Substitutions in a nanobody designed against an Lrp/AsnC family transcriptional regulator

The target was an Lrp/AsnC family transcriptional regulator, with the sequence: MPIAFVCITTEPASMVEVLKALKAVEGVEEAEMVYGIYDIIAIVKGDSIESLKKIITEHIRRIDKVIATTTMMVVKSE

The starting nanobody, numbered sequentially along its chain, was: EVQLVESGGGLVQPGGSLRLSCAASGFDVDYYVMAWFRQAPGKEREFVAESAPANPPKYGASVVGRFTMSRDDSKNTVYLQMNSLRAEDTAVYYCAAYKLRIGPPKIDYWGQGTLVTVSS

Backbone model:
């Protein structure tokens, strides 16, 4: 089962509401607020690489306060 | 066990207002898309409004500008404020909850509905 780390940048003061929105997405296994150049790191699982990409584009990137995402595919996922 | 319980339906004159409530138990509304649907006699169930976390509410074309959806996280409750009611708004109104998925939307939970009648 493919797994990705999705690094998310949010609008200022919106990390908590974005975190809630991420947890409304099926396939987002975990999401945590972090310090650094990103605001949230999410663990996303899908049935295929195609479905994982769709979760990111259709549901994560469409969250209103998300400025940018960077996806890192896990090497050992199958 | 999950329950969605609608209230606030009733009889109202055209041009009037009603506020519907949907109290959720068994899950946290913060982690779901909450929605309202309605079904008039002899018609298919129609999308009315939805509220996803972090996003502004979305409305069906027939109700935009007249209906306002809101959340009260502290009460685990969502509302539908219905203004400028018309005869065509007469329907059973259903609260619904779902997770975002790939593919066609699938409602996870439905309420039993509350009847709104707009007399002409």
């Amino acid at each position: 089962m493919p797994i990705a780390f999705v690094c998310i940048t949010t609008e200022p003061a919106s990390m908590v509401e974005v975190l809630k929105a991420l947890k409304a997405v099926e396939g987002v296994e975990e999401a945590e607020m972090v310090y650094g150049i990103y605001d949230i790191i999410a663990i996303v699982k899908g049935d295929s690489i195609e479905s994982l990409k769709k979760i990111i584009t259709e549901h994560i990137r469409r969250i209103d306060k998300v400025i940018a995402t960077t996806t890192m595919m896990v090497v050992k996922s199958e | 066990e999950v329950q969605l319980v609608e209230s606030g339906g009733g009889l109202v004159q055209p041009g009037g207002s009603l506020r519907l409530s949907c109290a959720a138990s068994g899950f946290d509304v913060d982690y779901y898309v909450m929605a309202w649907f309605r079904q008039a006699p002899g018609k298919e169930r129609e999308f009315v409004a939805e509220s996803a976390p972090a996003n502004p509410p979305k409305y069906g074309a027939s109700v935009v500008g007249r209906f306002t959806m809101s959340r009260d996280d502290s009460k685990n409750t969502v509302y539908l404020q219905m203004n400028s009611l018309r005869a065509e708004d007469t329907a059973v109104y259903y609260c619904a909850a779902y997770k975002l998925r790939i593919g066609p939307p699938k409602i996870d939970y439905w309420g039993q509905g509350t009847l709104v009648t707009v007399s002409s």

All structures and outcomes described here were predicted by computation, and no affinity measurement supports them.

The first design combined p.Tyr31Met in the nanobody's CDR1 with p.Ala54Lys in CDR2, and was far less likely to bind, by the model, than the starting sequence. Tyr31 had rested against Lys20 and Lys23 of a target helix, and Ala54 against Glu17 of the same helix. The variant could not be placed reliably on the target. Loss of the aromatic ring or crowding by the longer lysine may have been responsible, and the starting sequence remained the incumbent.

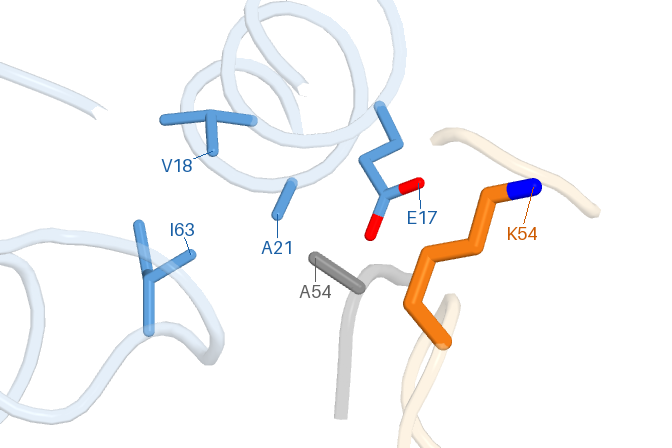
The p.Ala54Lys substitution beside target Glu17, Val18, Ala21 and Ile63, with the old side chain in gray, the new one in orange and target residues in blue. Each close-up shows one of several predicted models, with close polar atoms joined by dashes; the description keeps to bonds found in a majority of the models.

The next design carried p.Arg101Glu in CDR3, a large predicted loss. Arg101 had lain against Glu26 in a target loop and formed a salt bridge with it, while its backbone hydrogen-bonded to target His59. With glutamate, no dependable complex emerged. The charge reversal would set one carboxylate beside another, probably turning attraction into repulsion.

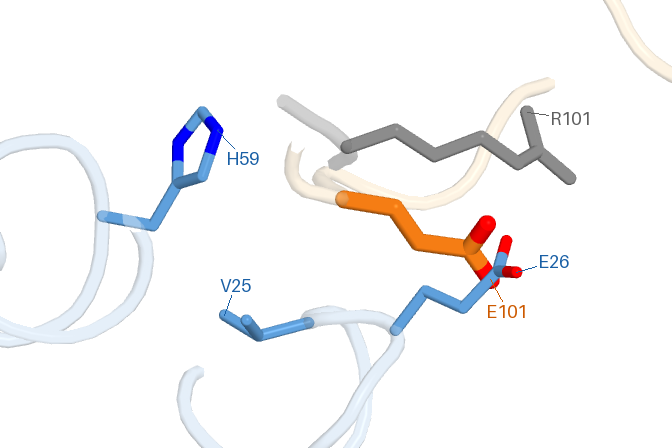
The p.Arg101Glu variant overlaid on the earlier complex, with target Val25, Glu26 and His59.

At the same position, p.Arg101His was expected to hurt severely, and it too left the binding arrangement uncertain. Histidine is shorter than arginine and mostly uncharged at neutral pH. Avoiding a negative charge was apparently not enough, which suggested that target Glu26 called for a positive partner able to reach it.

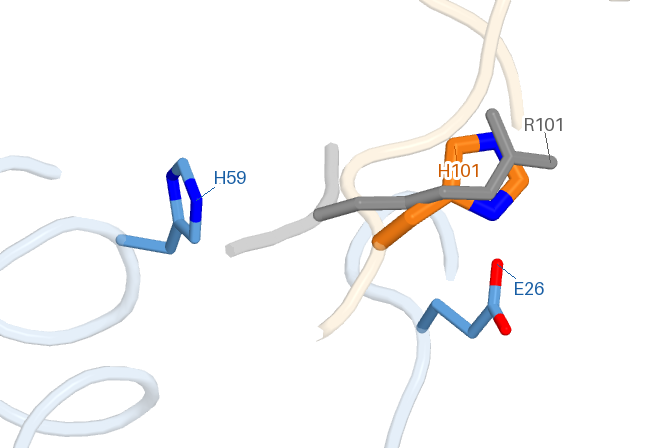
The p.Arg101His variant superimposed on the earlier complex, with target Glu26 and His59.

A design pairing p.Tyr31Phe with p.Ala54Gly ranked lower than the incumbent. Phe31 still touched target Lys23 but no longer Lys20, and Gly54 only grazed target Glu17 and Asp64. Nearby, the nanobody's Pro53 lost contact with target Ala21, and its Asn55 lost a hydrogen bond to the backbone of target Arg62. Glycine removes a methyl group and adds flexibility, so it may have loosened CDR2, although the missing tyrosine hydroxyl could also have mattered.

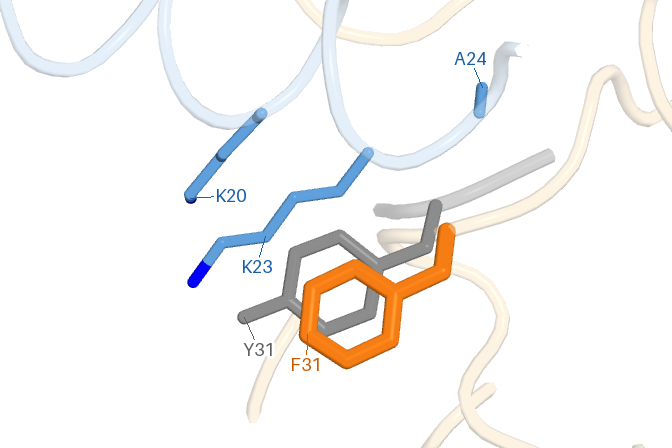
The p.Tyr31Phe substitution with target Lys20, Lys23 and Ala24.

When p.Tyr31Asp was combined with p.Arg101Asn, the predicted effect was strongly negative. The model found no convincing placement for the nanobody. Aspartate might complement target Lys20 and Lys23 in charge, but it lacks the broad ring that had lain against them, and asparagine cannot form a salt bridge with target Glu26. Either change could have accounted for the result.

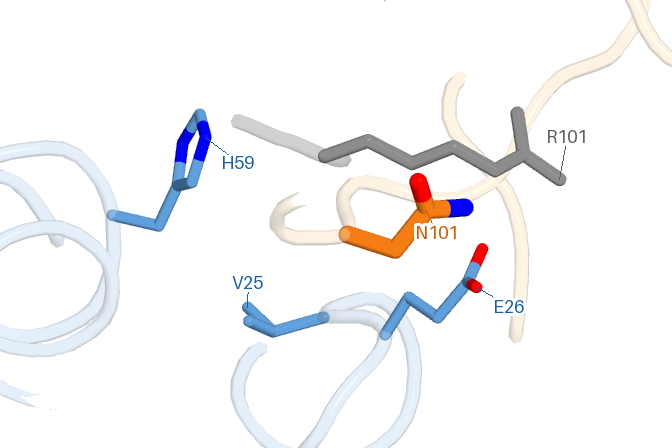
The p.Arg101Asn variant overlaid on the earlier complex, with target Val25, Glu26 and His59.

The design with p.Asn55Phe in CDR2 and p.Lys99Arg in CDR3 was less likely to bind, by the model. Asn55 had hydrogen-bonded to the backbone of target Arg62 and Asp64, whereas Phe55 made nonpolar contact with Ala21 and Ile63. Arg99 preserved the lysine's hydrogen bond to the backbone of target Lys23, added one to that of Val25, and leaned on Glu26 instead of Ala24. The nanobody's Ala54 gained backbone hydrogen bonds to target Glu17 and Asp64, while its Pro53 left Ala24. Losing the amide at position 55 was a plausible cost, though it was not tested alone.

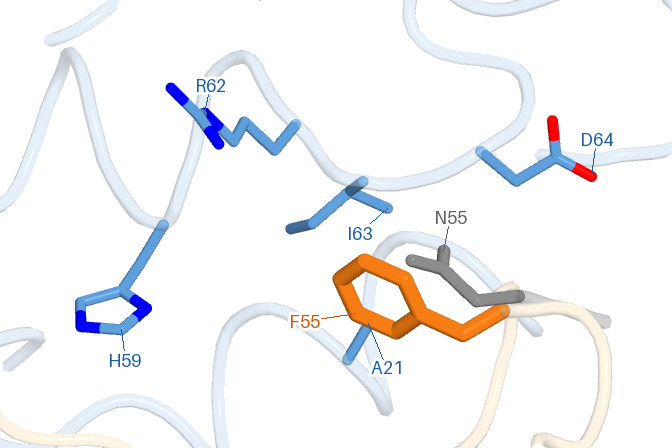
The p.Asn55Phe substitution among target Ala21, His59, Arg62, Ile63 and Asp64.

Combining p.Lys99Arg with p.Ile102Ala gave a predicted gain. Arg99 again bonded to the backbone of target Lys23 and lay against Glu26. Ile102 had contacted Lys54 and Ile55 on a target helix, whereas the smaller Ala102 sat against Ser51. The nanobody's Leu100 gained contact with target Ala24, but its Asp30 and Tyr31 both left Lys20, breaking the Asp30 salt bridge. CDR3 may have seated better with less bulk at position 102, with arginine at 99, or with both. The two substitutions were carried forward in a new incumbent.

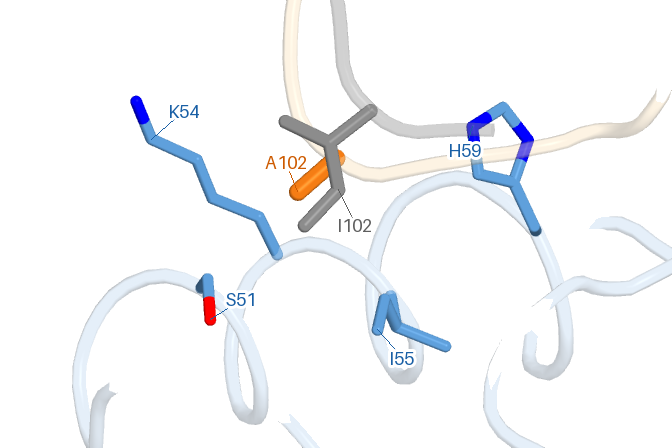
The p.Ile102Ala substitution with target Ser51, Lys54, Ile55 and His59.

The substitution p.Lys106Glu, further along CDR3, had an essentially neutral predicted effect. Neither lysine nor glutamate made lasting contact with the target, which probably explained why a charge reversal was tolerated here, unlike at position 101. The incumbent kept Lys106.

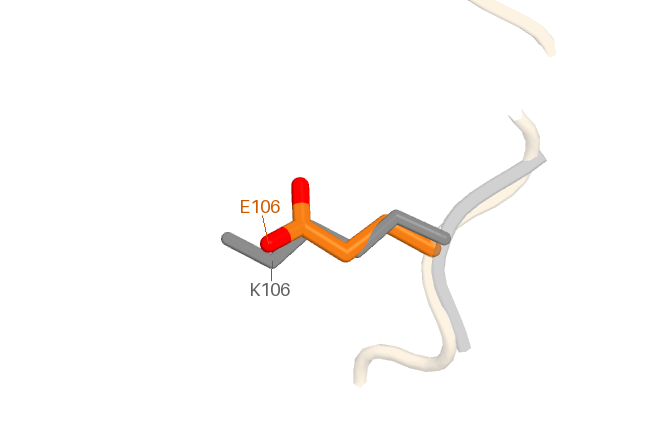
The p.Lys106Glu substitution, with no target residue near enough to be drawn.

Together, p.Leu100Val and p.Gly103Glu were expected to hurt greatly. Leu100 had paired its backbone with those of target Ala24 and Glu26 and nestled against Ala24, Val25 and His59, while Gly103 had only brushed target Glu58. No trustworthy complex was obtained for the variant. Valine is shorter and branches closer to the backbone, so it may have fitted the leucine's site poorly, and the new glutamate would have brought bulk and a like charge near Glu58.

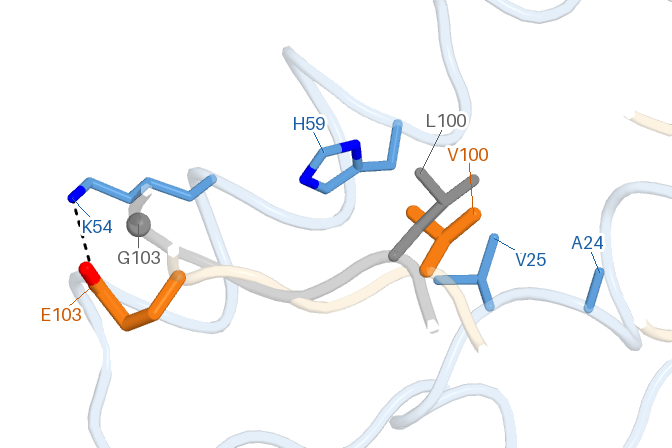
The p.Leu100Val and p.Gly103Glu substitutions with target Ala24, Val25, Lys54 and His59.

With p.Arg99Ile alone, the design ranked far lower. Isoleucine still touched target Glu26, but its hydrocarbon side chain could not donate the hydrogen bond to the Lys23 backbone, and the neighbouring Leu100 lost its side-chain contact with target Ala24. The nanobody's Asp30 recovered its salt bridge to target Lys20, and Pro53 its contact with Ala21, without making up the deficit. The hydrogen bond from position 99 therefore seemed important for holding CDR3 in place.

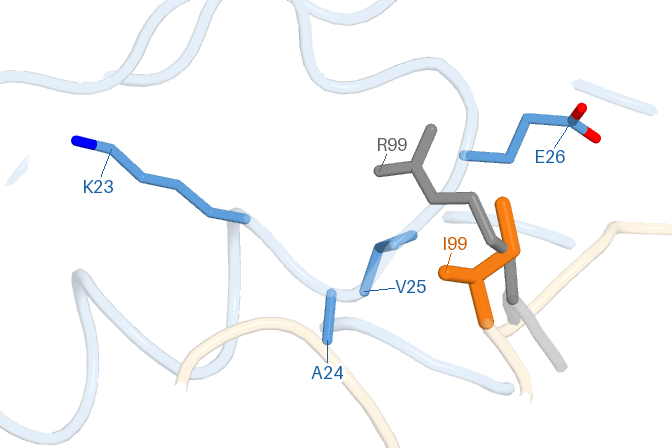
The p.Arg99Ile substitution with target Lys23, Ala24, Val25 and Glu26.

A design containing p.Asn55Arg and p.Leu100Val produced a large predicted loss, with no well-defined position on the target. Asn55 had been bonded to the backbone of target Asp64, and arginine may have been too long for that role despite its complementary charge. Valine at position 100 had now appeared in two heavily penalised designs, which cast suspicion on it, although it was accompanied by another substitution each time.

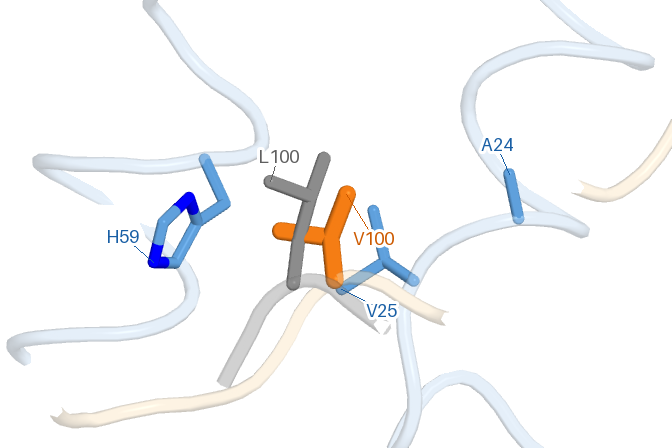
The p.Leu100Val substitution with target Ala24, Val25 and His59.

Introducing p.Ala102Phe made the nanobody much less likely to bind, by the model. Ala102 had fitted against target Ser51, and with phenylalanine the complex could no longer be modelled with confidence. Since isoleucine had been accommodated in the starting sequence, the space beside this helix seemed to admit an aliphatic side chain but not a large, rigid ring.

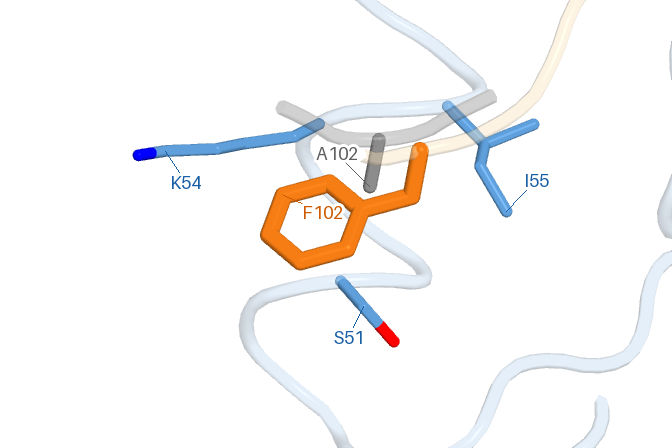
The p.Ala102Phe substitution with target Ser51, Lys54 and Ile55.

For p.Pro56Glu with p.Arg99Leu, the predicted effect was negative. Pro56 in CDR2 had rested on target Asp64, and Glu56 instead reached it through a backbone hydrogen bond, placing two acidic residues close together. Leu99 touched target Ala24 but gave up the Lys23 hydrogen bond and the Glu26 contact. As with isoleucine at position 99, the nanobody's Leu100 lost side-chain contact with Ala24 and its Asp30 returned to target Lys20, this time along with Tyr31. The resemblance pointed to position 99, without excluding a cost from Glu56.

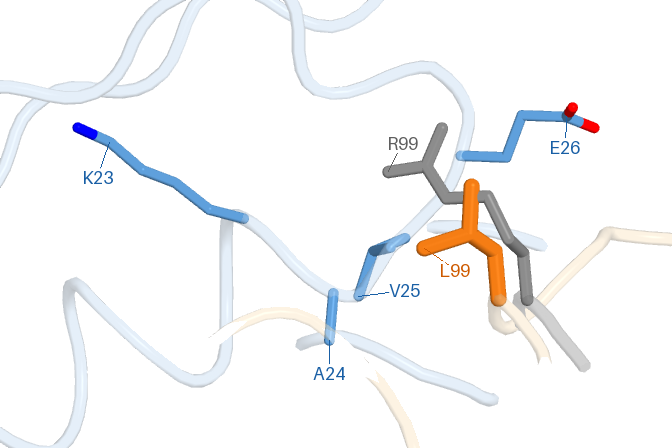
The p.Arg99Leu substitution with target Lys23, Ala24, Val25 and Glu26.

Two CDR2 substitutions, p.Ala52Leu and p.Pro56Lys, were together expected to help. Ala52 had made no consistent contact, whereas Leu52 reached target Ala21. Lys56 only skimmed target Asp64, where proline had made firmer contact. The nanobody's Pro53 gained contact with target Lys20, and Leu100 lost its side-chain contact with Ala24. Leucine may have covered a small nonpolar patch, and lysine may have suited the acidic surroundings, although no salt bridge was seen. Their shares could not be separated, and both passed into the new incumbent.

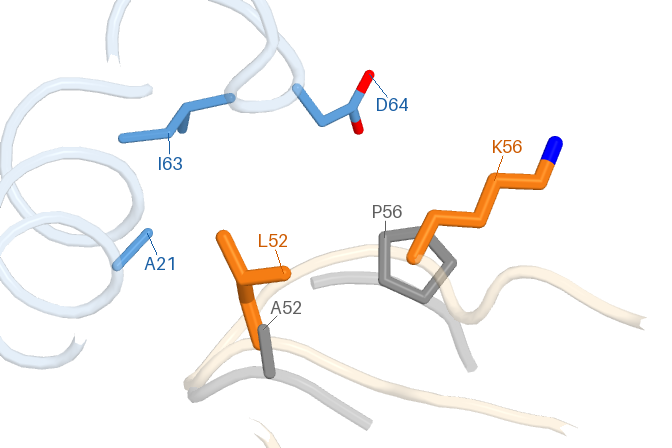
The p.Pro56Lys and p.Ala52Leu substitutions with target Ala21, Ile63 and Asp64.

The design combining p.Tyr32Leu in CDR1 with p.Arg101Asn ranked well below this incumbent, by a wide margin. Position 32 was only in marginal contact with target Ala24, before and after. Asn101 kept both the contact with target Glu26 and the backbone hydrogen bond to His59, but the salt bridge was gone. Elsewhere in the nanobody, Asp30 regained its salt bridge to target Lys20, Ala54 shifted from Lys20 to Val18, and Pro53 left Ala24. The missing charge at position 101 was the likeliest cause, in keeping with the earlier variants there, though a structural role for Tyr32 remained possible.

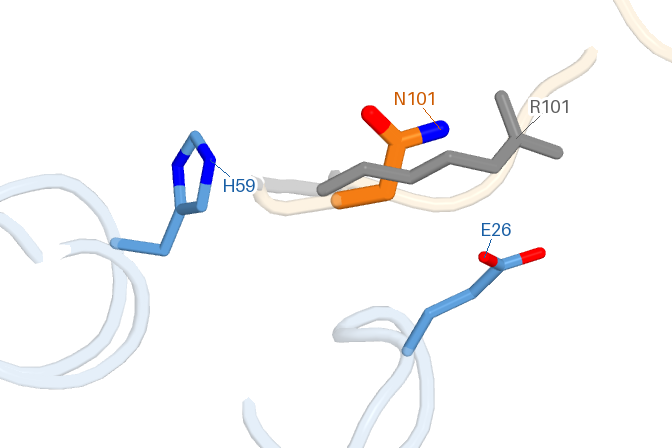
The p.Arg101Asn substitution with target Glu26 and His59.

On its own, p.Asn55Gln made the design more likely to bind, by the model. Glutamine retained the hydrogen bond to the backbone of target Asp64 and added close contact with Ala21 and Asp64. Its extra methylene apparently filled more space while preserving the amide, which neither phenylalanine nor arginine had offered. This design became the incumbent.

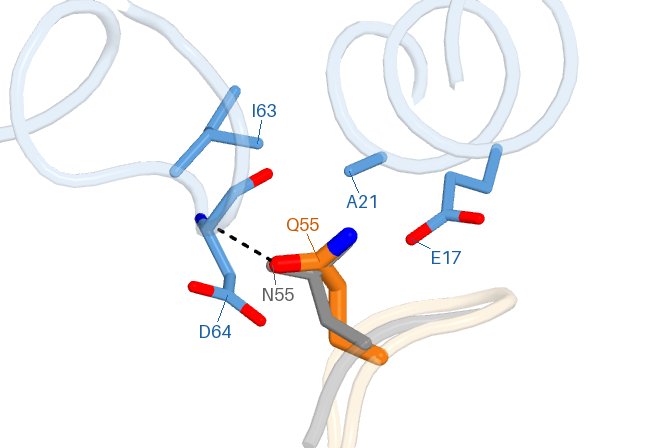
The p.Asn55Gln substitution with target Glu17, Ala21, Ile63 and Asp64.

A large predicted loss followed p.Arg99Asp, for which the model settled on no reliable complex. Aspartate cannot donate the hydrogen bond that arginine had made to the backbone of target Lys23, and it would put a negative charge near Glu26. As with isoleucine and leucine, the absence of a long hydrogen-bond donor offered an explanation.

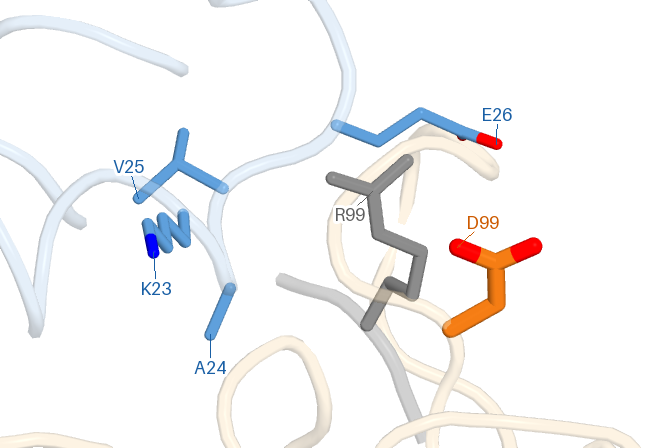
The p.Arg99Asp variant superimposed on the earlier complex, with target Lys23, Ala24, Val25 and Glu26.

The pair p.Tyr31Phe and p.Leu52Trp was expected to hurt. Phe31 touched target Lys23 just as tyrosine had. Leu52 by then lay only at the fringe of target Ala21 and Ile63, and Trp52 pressed more fully on Ile63. The nanobody's Leu100 regained contact with target Ala24, but its Pro53 lost both Lys20 and Ala21. The bulky indole may have pushed CDR2 off the helix, although Phe31 had also featured in an earlier lower-ranked design and could not be cleared.

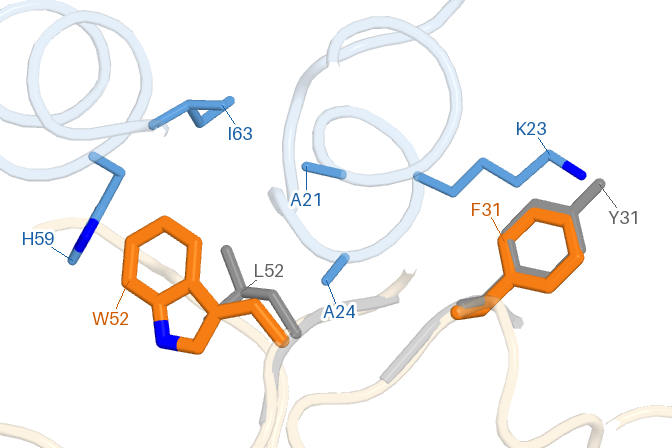
The p.Tyr31Phe and p.Leu52Trp substitutions with target Ala21, Lys23, Ala24, His59 and Ile63.

The design carrying p.Ala54Trp ranked lower than the incumbent. Tryptophan maintained the alanine's contacts with target Glu17 and Lys20 and extended them to Val16, so the contacts themselves did not explain the result. A larger area of contact evidently did not guarantee a better prediction.

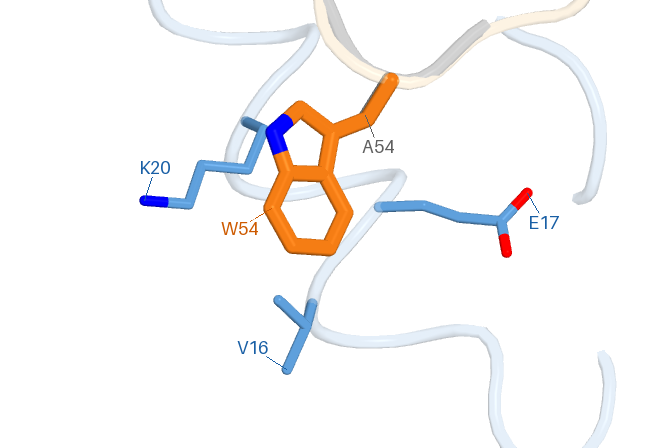
The p.Ala54Trp substitution with target Val16, Glu17 and Lys20.

The best design overall was thus the incumbent established by p.Asn55Gln, which also carried p.Ala52Leu, p.Pro56Lys, p.Lys99Arg and p.Ile102Ala. It ranked far higher than the starting nanobody, and its interface was predicted with confidence. Its sequence was: EVQLVESGGGLVQPGGSLRLSCAASGFDVDYYVMAWFRQAPGKEREFVAESLPAQKPKYGASVVGRFTMSRDDSKNTVYLQMNSLRAEDTAVYYCAAYRLRAGPPKIDYWGQGTLVTVSS

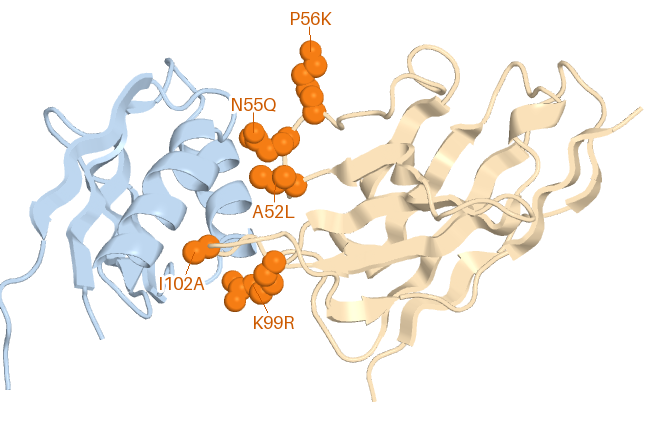
The whole final complex, with the target in pale blue, the nanobody in pale orange and the side chains that differ from the start as orange spheres.

Taken together, the predictions favored a binder whose CDR3 gripped the end of a target helix and the following loop, from Lys23 to Glu26. Binder position 99 called for a long, positive hydrogen-bond donor to the Lys23 backbone, with arginine in the best design. Position 100 was best left as leucine, lying against target Val25 and His59 and pairing its backbone with Ala24 and Glu26. Position 101 needed arginine for the salt bridge to target Glu26, and a small residue suited position 102 beside target Ser51.

In CDR2, the model favored retaining Pro53 and Ala54 against the target helix from Glu17 to Ala24, with a glutamine amide at position 55 reaching the backbone of target Asp64. Leu52 and Lys56 were supported only as a pair, and no design that replaced Tyr31, beside target Lys23, ranked higher. The changes to avoid, on these predictions, were acidic or hydrocarbon side chains at position 99, loss of the positive charge at 101, and bulky aromatic rings at 54 and 102. Evidence from paired substitutions also weighed against aromatic rings at 52 and 55 and valine at 100. The salt bridge from binder Asp30 to target Lys20 appeared dispensable.